Antibody mutants against a DUF5655 domain-containing protein

The target is a DUF5655 domain-containing protein from Planctomycetia.

Target sequence: MIIHRISGQKRKTLIEFYEPFDAQTDTAKIALPAMQEFLRRLMEIEGPELYAFTSHYRLNFVASDSHTVPVIARVIPGCTPLADGSPSPLIHVIYPPNEDVGRDDRSWPLKTAESVDDAIALLFAAFRESAFSPYNPD

Starting antibody, heavy chain (HC) then light chain (LC), each numbered straight through from 1: VH: QVQLQQSGAELVKPGASVKLSCKASGYTDDYYLMYWVKQRPGQGLEWIGEINPDDGTVNFNEKFKSKATLTVDKSSSTAYMQLSSLTSEDSAVYYCTRNDDRFYWGQGTLVTVSA VL: DIQMTQSPASLSVSVGETVTITCRASENMPYSLAWYQQKQGKSPQLLVYAGFFLGDGVPSRFSGSGSGTQYSLKINSLQSEDFGSYYCQHYSDGSYTFGGGTKLEIK

Predicted complex (target, then binder):
């Protein structure tokens, strides 16, 4: 899949953006590398050619070089509190199911993956089901 | 590094209008929304609205839709907020901020509405 | 609209104590929450975003936790410079709501 980071966010690649710094929390040091692996795997498989931007650590897929066009799908890094002191990474995928839900993503379907492979499957399902699906661009 | 420099304090009379400015400087070639926040003395923070500095598109908190007008001058990297029909309830510090990965905040502009 | 209930509204504590501040949202919002510190007469400063990621230069004695509708900010071994007001913020496209704030004062 070819992912173009929007031209307004040139200072870092998407993978560099999700690199944790040393003073970051232990939970973030688990969640952010999972996003990096997700992105590496995603770039190695066949899929749509899209733009992406980051906002509040959320990864947003869009059809053009803009952060104000409709979002096709959004990926959110997360973490579970598996028994005290043993968090595991989560990757959440949300998308607008139809044009009527508007821009408020609180009403968007949310799916959660516990692995990179499952997150990729959720993202491609979101690409097919989104109101702004890239698979039927006319 | 990005900095947001806001215009100076305003002392204005009830019924007047005031136009506040927020100039972005540094490496600001990223596409991010600019938004404004109100804080009355001794009180919490309220989101007013946002503007896309690239195309001028705005989105408001409904409470402020008739109070505030947001504009941008792309050539000077400056966002503006005009507050109209001022009352004592509009006396506050007003912040501009960027809705991006690093949450840049201006230093605030004090508006005092006094007869 | 989402409502953010922040507690406690104020807290009187001594240097060296551990403090926990809680923010509850009226709706599920996976990691769409930030924490800010505001000292008297200053602009807010980001502490934590996405529920648990530290901002640049924020000391490791600050930590965020939670998920879904409930999030907490913890301050371990409180320092004299940590006194001030604290706010949570929900953020979503087109919707940004602040909690009512927590004033942290010296006991």
């Amino acid at each position: 899949m070819i992912i173009h980071r929007i031209s307004g966010q040139k200072r870092k690649t998407l993978i560099e953006f999700y690199e944790p710094f040393d003073a970051q929390t232990d939970t973030a040091k688990i969640a952010l590398p999972a996003m990096q692996e997700f992105l590496r795997r995603l770039m190695e498989i066949e899929g749509p050619e899209l733009y992406a931007f980051t906002s509040h650590y959320r990864l947003n897929f869009v059809a053009s070089d803009s952060h104000t066009v409709p979002v096709i799908a959004r990926v959110i890094p997360g973490c579970t509190p598996l028994a005290d002191g043993s968090p595991s990474p989560l990757i959440h995928v949300i998308y607008p199911p139809n044009e009527d839900v508007g821009r408020d993503d609180r009403s968007w379907p949310l799916k959660t993956a516990e692995s990179v492979d499952d997150a990729i499957a959720l993202l491609f399902a979101a690409f097919r089901e989104s109101a702004f699906s890239p698979y039927n661009p006319d | 590094q990005v900095q947001l420099q806001q215009s100076g304090a305003e002392l204005v009379k009830p019924g007047a209008s005031v136009k506040l400015s927020c100039k972005a400087s540094g490496y600001t070639d990223d596409y991010y929304l600019m938004y404004w926040v109100k804080q009355r003395p001794g009180q919490g923070l309220e989101w007013i609205g946002e503007i896309n500095p690239d195309d001028g598109t705005v989105n408001f908190n409904e409470k402020f839709k008739s109070k505030a007008t947001l504009t941008v001058d792309k050539s000077s990297s400056t966002a503006y907020m005009q507050l109209s029909s001022l009352t004592s309830e509009d006396s506050a510090v007003y912040y501009c901020t960027r809705n991006d990965d690093r949450f840049y905040w201006g230093q605030g502009t004090l508006v005092t509405v006094s007869a | 609209d989402i409502q953010m209930t922040q507690s406690p509204a104020s807290l009187s504590v001594s240097v060296g104590e551990t403090v926990t501040i809680t923010c509850r949202a009226s709706e599920n919002m996976p990691y769409s929450l930030a924490w800010y510190q505001q000292k008297q007469g200053k602009s807010p400063q980001l502490l934590v975003y996405a529920g648990f990621f530290l901002g640049d230069g924020v000391p490791s004695r600050f930590s965020g936790s939670g998920s879904g509708t409930q999030y907490s900010l913890k301050i371990n071994s409180l320092q004299s410079e940590d006194f001030g007001s604290y706010y949570c913020q929900h953020y979503s496209d087109g919707s940004y709501t602040f909690g009512g704030g927590t004033k942290l004062e010296i006991k």

Every structure and every verdict on binding below is computed; nothing was measured.

1. Q: Give me a call on HC Thr57→Tyr together with LC Ser32→Asp: keep, cut, or indifferent?

A: Keep; binding is predicted to improve, and both replacements carry forward. LC position 32, in CDR-L1, is the easier one to read. Serine there only grazes target Arg58, whereas aspartate forms a salt bridge with it. A negative side chain beside a positive one probably suits this spot, even though target Asp105, also negative, lies close by. HC position 57, in CDR-H2, has no steady target contact before or after, so the contacts don't show what tyrosine adds. The two changes came together, and the gain can't be divided between them.

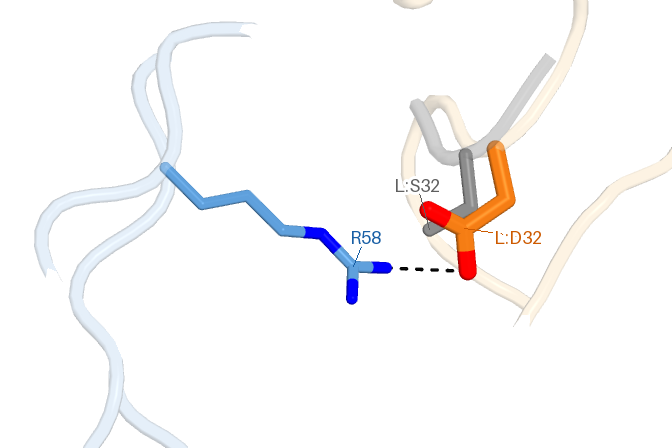
Close-up of LC Ser32→Asp, with the old side chain in gray, the new one in orange and target Arg58 in blue. Only one of the repeated predictions is pictured each time, with dashes for its possible hydrogen bonds; a bond that most other predictions lack is treated as absent in the text.

2. Q: Tell me plainly whether HC Asp29→Tyr with LC Met29→Asp helps or harms the binder's binding.

A: It harms it, and by a large margin in the predictions, so the best design so far stands. HC Asp29 sits in CDR-H1, where it packs against target Gln9 and Arg11 and its side chain hydrogen-bonds to the backbone of Arg11. Tyrosine has no negative charge to offer Arg11, which may be part of the trouble. LC Met29, in CDR-L1, has no steady target contact to lose. The model can't place this mutant on the target with any confidence, so its new contacts can't be read, and neither replacement can be blamed alone.

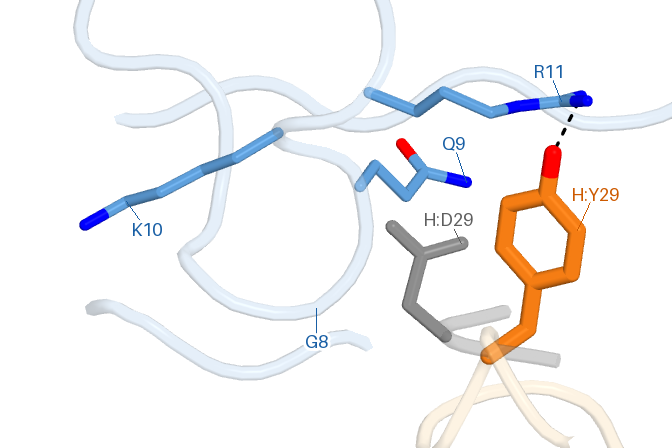
Close-up of HC Asp29→Tyr, with target Gly8, Gln9, Lys10 and Arg11.

3. Q: How does pairing HC Asp29→Tyr with HC Asp54→Arg change affinity for the target?

A: It probably lowers it, and severely; neither replacement is kept. HC Asp29 is the same CDR-H1 residue that engages target Gln9 and Arg11. HC Asp54, in CDR-H2, packs against target His67 and hydrogen-bonds to it. Both changes remove a negative charge, and the second puts a positive one in its place, which may sit badly near a target surface that includes Arg11. Again the model finds no trustworthy placement for the mutant. HC Asp29→Tyr has now appeared in two poor pairs, which casts suspicion on it without isolating it.

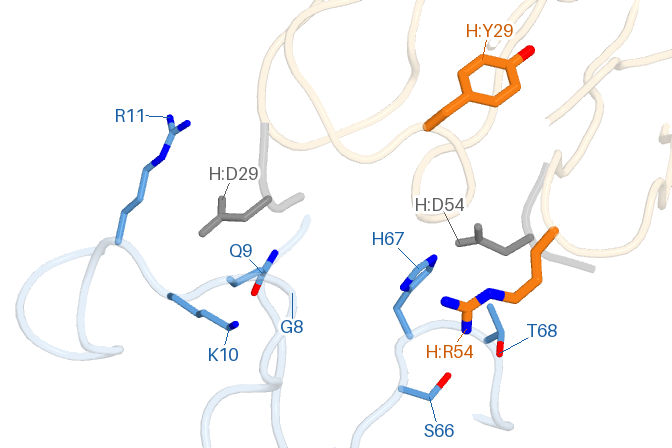
HC Asp29→Tyr and HC Asp54→Arg laid onto the earlier design's pose, with target Gly8, Gln9, Lys10, Arg11, Ser66, His67 and Thr68.

4. Q: Are LC Met29→Ala and LC Phe52→Ser tolerated without loss of affinity?

A: No, much of the affinity is predicted to be lost, and the best design so far is unchanged. LC Phe52, in CDR-L2, packs against target Thr27, Ala28, Ala31 and Gly78, while its backbone hydrogen-bonds to Thr25. Serine keeps only faint touches on Thr25 and Thr27. A small polar side chain probably can't replace a large aromatic one on this mostly nonpolar patch. LC residue 29 has no steady contact as either methionine or alanine. The whole pose also shifts, and HC Asp54 loses its hydrogen bond to target His67, so the damage reaches beyond one residue.

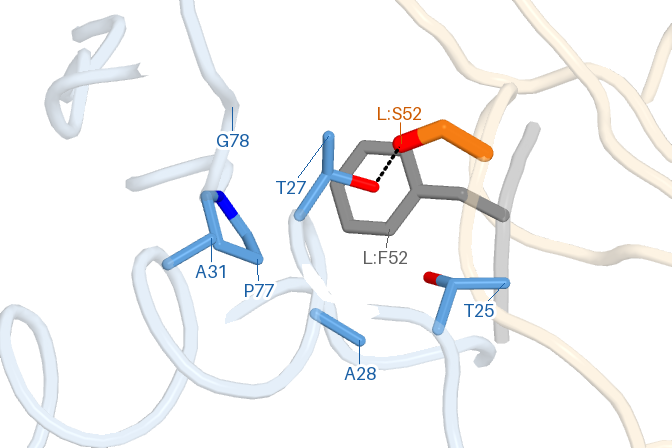
Close-up of LC Phe52→Ser, with target Thr25, Thr27, Ala28, Ala31, Pro77 and Gly78.

5. Q: Label the mutant with HC Thr28→Asp and LC Asp93→Ser as gain, loss, or neutral with respect to binding.

A: Gain, as predicted, and both replacements join the best design so far. LC Asp93, in CDR-L3, makes a salt bridge with target Arg74 but also sits near target Asp105, which carries the same negative charge. Serine gives up the salt bridge, and its side chain hydrogen-bonds to the backbone of target Arg103 instead. Relief from the repulsion near Asp105 may outweigh the lost pairing. HC residue 28, in CDR-H1, shows no steady target contact as threonine or as aspartate, so its share is unknown.

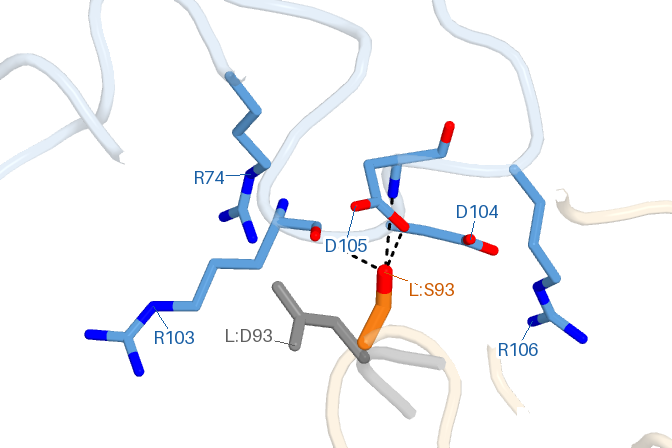
Close-up of LC Asp93→Ser, with target Arg74, Arg103, Asp104, Asp105 and Arg106.

6. Q: Give me a call on HC Tyr27→Met with LC Phe52→Tyr: keep, cut, or indifferent?

A: Cut; binding is expected to worsen. HC Tyr27, in CDR-H1, packs against target Arg11, and methionine has no steady contact there. At LC position 52, tyrosine keeps the backbone hydrogen bond to target Thr25 and the packing on Thr27, but it loses Ala28, Ala31 and Gly78. The added hydroxyl may be unwelcome against such a nonpolar patch, even though the ring remains. LC Met29 also lets go of target Asp105 and Arg106. With both chains losing contacts, the pair can't be untangled.

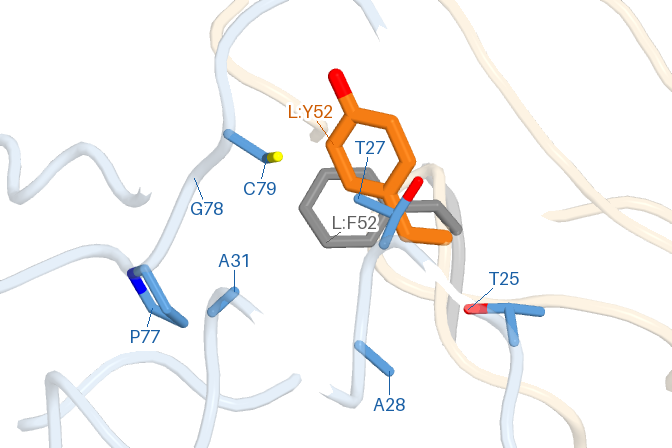
Close-up of LC Phe52→Tyr, with target Thr25, Thr27, Ala28, Ala31, Pro77, Gly78 and Cys79.

7. Q: Tell me plainly whether LC Phe53→Ile with LC Ser92→Arg helps or harms the binder's binding.

A: It helps, according to the predictions, and both replacements are carried forward. LC position 92, in CDR-L3, changes most. Serine packs only on target Arg106, while arginine forms a salt bridge with Asp105, packs on Asp105 and Arg106, and hydrogen-bonds to the backbone of both. Opposite charges probably make Asp105 a good partner for it. In CDR-L2, the smaller isoleucine at position 53 loses target Ala28 but still packs on Leu32 and Tyr57. The new arginine contacts are the likelier source of the gain, though the mutant doesn't prove it.

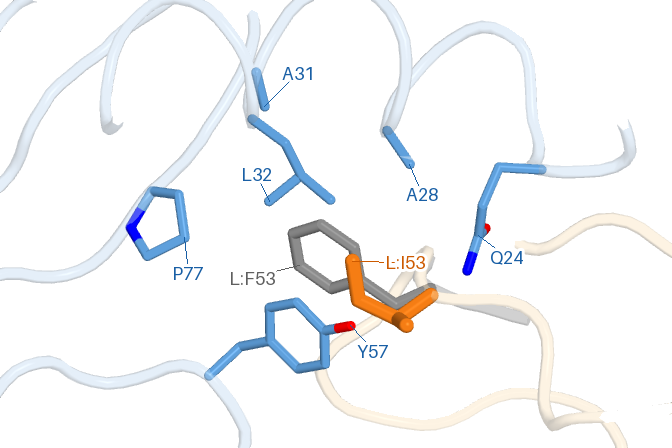
Close-up of LC Phe53→Ile, with target Gln24, Ala28, Ala31, Leu32, Tyr57 and Pro77.

8. Q: How do HC Tyr57→Ser and HC Arg102→Gly change affinity for the target?

A: They probably lower it, so neither is adopted. HC Tyr57, in CDR-H2, by now packs against target Arg103, and serine only just reaches it. The loss of a broad aromatic side chain is a plausible reason for the result. HC Arg102, in CDR-H3, sits close to target Arg11, and two positive charges should repel. Glycine removes that clash, yet the pair still does worse. Packing by HC Asp55 on target Thr68 and by HC Asp101 on target Thr54 disappears too.

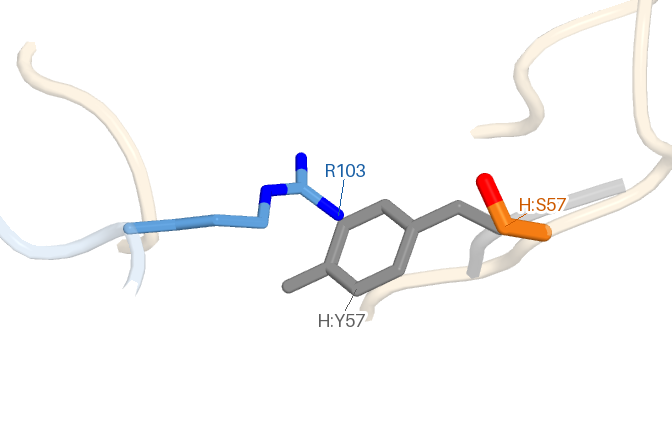
Close-up of HC Tyr57→Ser, with target Arg103.

9. Q: Are HC Arg102→His and LC Arg92→His tolerated without loss of affinity?

A: Yes, both together are predicted to leave affinity about the same, and the best design so far stays as it was. LC His92 still packs on target Asp105 and Arg106 but loses the salt bridge and the hydrogen bonds that arginine makes. LC Glu27 also drops its salt bridge with target Arg106. Meanwhile HC His102 no longer crowds target Arg11 with like charge. These losses and that relief may cancel out, but the contacts alone don't settle it.

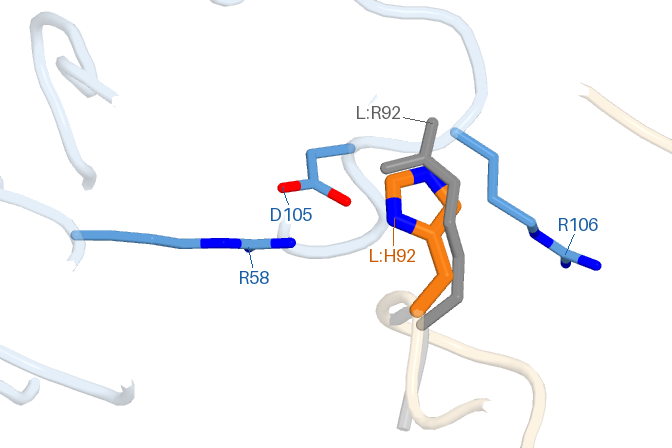
Close-up of LC Arg92→His, with target Arg58, Asp105 and Arg106.

10. Q: Label the mutant with HC Asp29→Leu and LC Leu54→Gln as gain, loss, or neutral with respect to binding.

A: Loss, and a large one by prediction; both are dropped. HC Asp29 now only lightly touches target residues Gly8 to Arg11, and leucine has no steady contact with them. In CDR-L2, LC Leu54 packs on target Gln24 and its backbone hydrogen-bonds there. Glutamine keeps the backbone bond but not the packing, perhaps because its side chain is more polar. HC Asp54 also loses its hydrogen bond to target His67. HC Asp29 has now been replaced in three poor mutants, always with a partner.

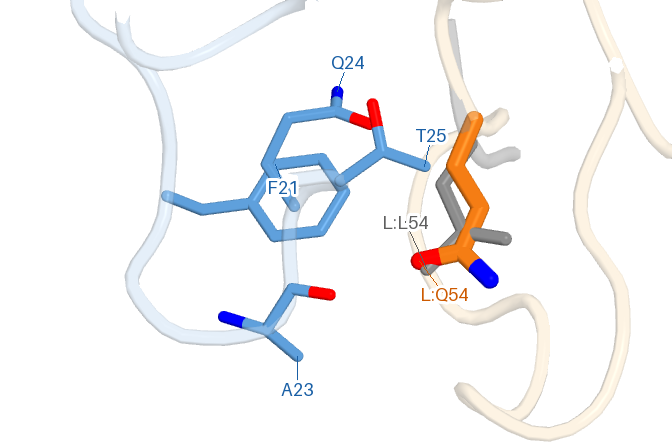
Close-up of LC Leu54→Gln, with target Phe21, Ala23, Gln24 and Thr25.

11. Q: Give me a call on HC Phe103→Leu with LC Leu54→Phe: keep, cut, or indifferent?

A: Cut; binding is predicted to worsen greatly. HC Phe103, in CDR-H3, packs against target His56, and leucine hardly reaches it. Losing an aromatic surface beside His56 may matter. LC Phe54 looks healthy by contacts alone: it keeps the backbone bond and packing at target Gln24 and adds packing on Thr25. Yet LC Ser93 loses its contacts with target Asp104 and Asp105. The contacts don't show which replacement sets off that wider loss.

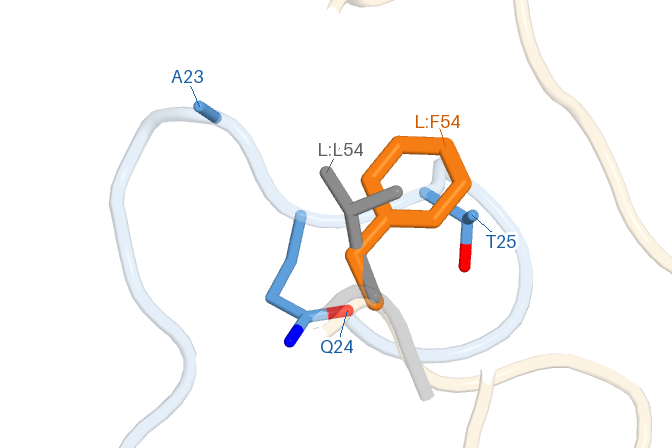
Close-up of LC Leu54→Phe, with target Ala23, Gln24 and Thr25.

12. Q: Tell me plainly whether HC Tyr57→Ile with LC Asp32→Phe helps or harms the binder's binding.

A: It harms it, in the model's estimate, and the best design so far keeps both original residues. HC Ile57 loses the packing on target Arg103. LC Phe32 packs on target Arg58 and Ile76 but can't form the salt bridge that aspartate makes with Arg58. Giving up a charge pair for packing is probably a poor trade here. New contacts appear elsewhere, including a salt bridge from HC Asp101 to target Arg5, but they don't rescue the mutant.

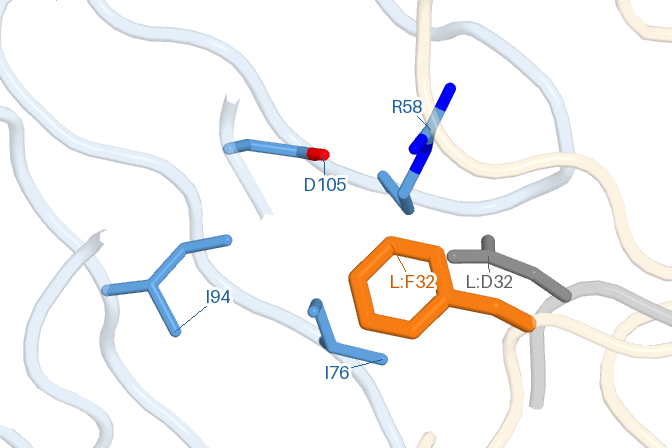
Close-up of LC Asp32→Phe, with target Arg58, Ile76, Ile94 and Asp105.

13. Q: How do HC Asn99→Ser and LC Gly55→Asn change affinity for the target?

A: They probably leave it unchanged, so neither is carried forward. HC Asn99, in CDR-H3, hydrogen-bonds to target His56 through its backbone, while serine does so through its side chain. Both residues are small and polar, which may be why the swap costs little. LC residue 55, in CDR-L2, has no steady target contact as glycine or as asparagine.

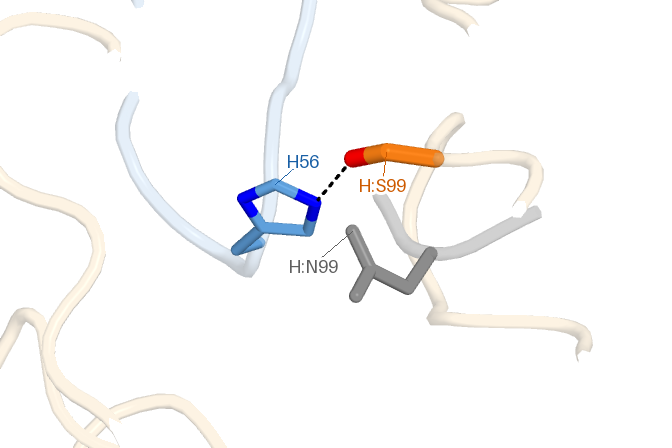
Close-up of HC Asn99→Ser, with target His56.

14. Q: Are HC Asp54→Ala and LC Pro30→Ile tolerated without loss of affinity?

A: Yes, and affinity is even predicted to improve, so both enter the best design so far. LC Ile30, in CDR-L1, keeps proline's packing on target Ile76 and Leu110, and its backbone gains a hydrogen bond to Arg58. A nonpolar side chain probably suits those two nonpolar neighbors. HC Ala54 gives up the packing and hydrogen bond to target His67, which looks like a cost. The light-chain gain may outweigh it, but the pair doesn't separate the two effects.

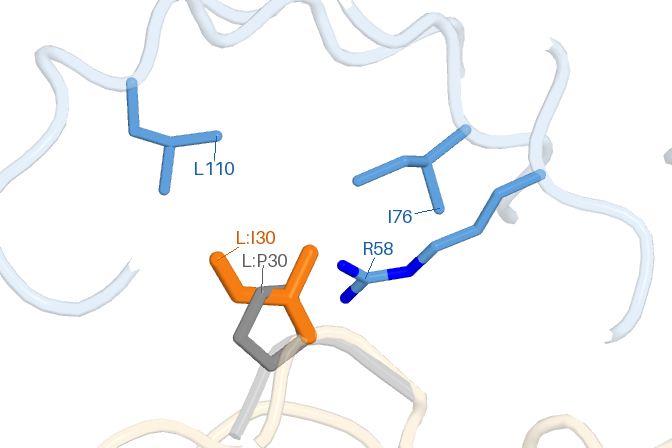
Close-up of LC Pro30→Ile, with target Arg58, Ile76 and Leu110.

The best design overall is this last mutant, predicted to bind far better than the start. It carries HC Thr28→Asp, Asp54→Ala and Thr57→Tyr, and LC Pro30→Ile, Ser32→Asp, Phe53→Ile, Ser92→Arg and Asp93→Ser.

Final sequence, HC then LC: VH: QVQLQQSGAELVKPGASVKLSCKASGYDDDYYLMYWVKQRPGQGLEWIGEINPADGYVNFNEKFKSKATLTVDKSSSTAYMQLSSLTSEDSAVYYCTRNDDRFYWGQGTLVTVSA VL: DIQMTQSPASLSVSVGETVTITCRASENMIYDLAWYQQKQGKSPQLLVYAGFILGDGVPSRFSGSGSGTQYSLKINSLQSEDFGSYYCQHYRSGSYTFGGGTKLEIK

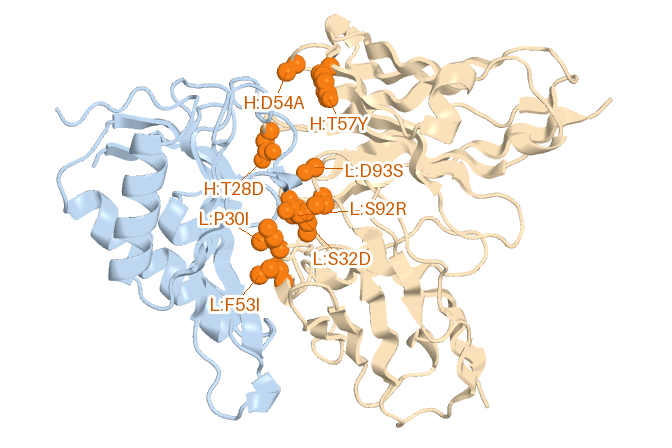
The whole final complex, with the target in pale blue, the binder in pale orange and the side chains that differ from the start as orange spheres.

Q: What does this target want from a binder?

A: On the light chain, the predictions favor a nonpolar CDR-L2. Phe52 covers target Thr27, Ala28, Ala31 and Gly78, and both serine and tyrosine there came with losses. Isoleucine serves at 53. Leucine is the safest choice at 54, since the glutamine and phenylalanine mutants both fell far behind, though each had a partner change. Isoleucine at 30 fits beside target Ile76 and Leu110.

Charge should be matched to place: aspartate at LC 32 for target Arg58, and arginine at LC 92 for Asp105, where histidine may also do. Serine at LC 93 suits the acidic stretch at Asp104 and Asp105 better than aspartate seems to.

On the heavy chain, the predictions favor keeping Asp29 near target Arg11, Tyr57 against Arg103 and Phe103 against His56. Position 99 accepts asparagine or serine. Position 54 can apparently lose its aspartate for alanine, while arginine appeared only in a failed pair.

What to avoid is polar side chains on the CDR-L2 patch, and trading away the aspartates that face target arginines at HC 29 and LC 32. Nearly all these lessons come from paired replacements, so each is a lead to test one change at a time.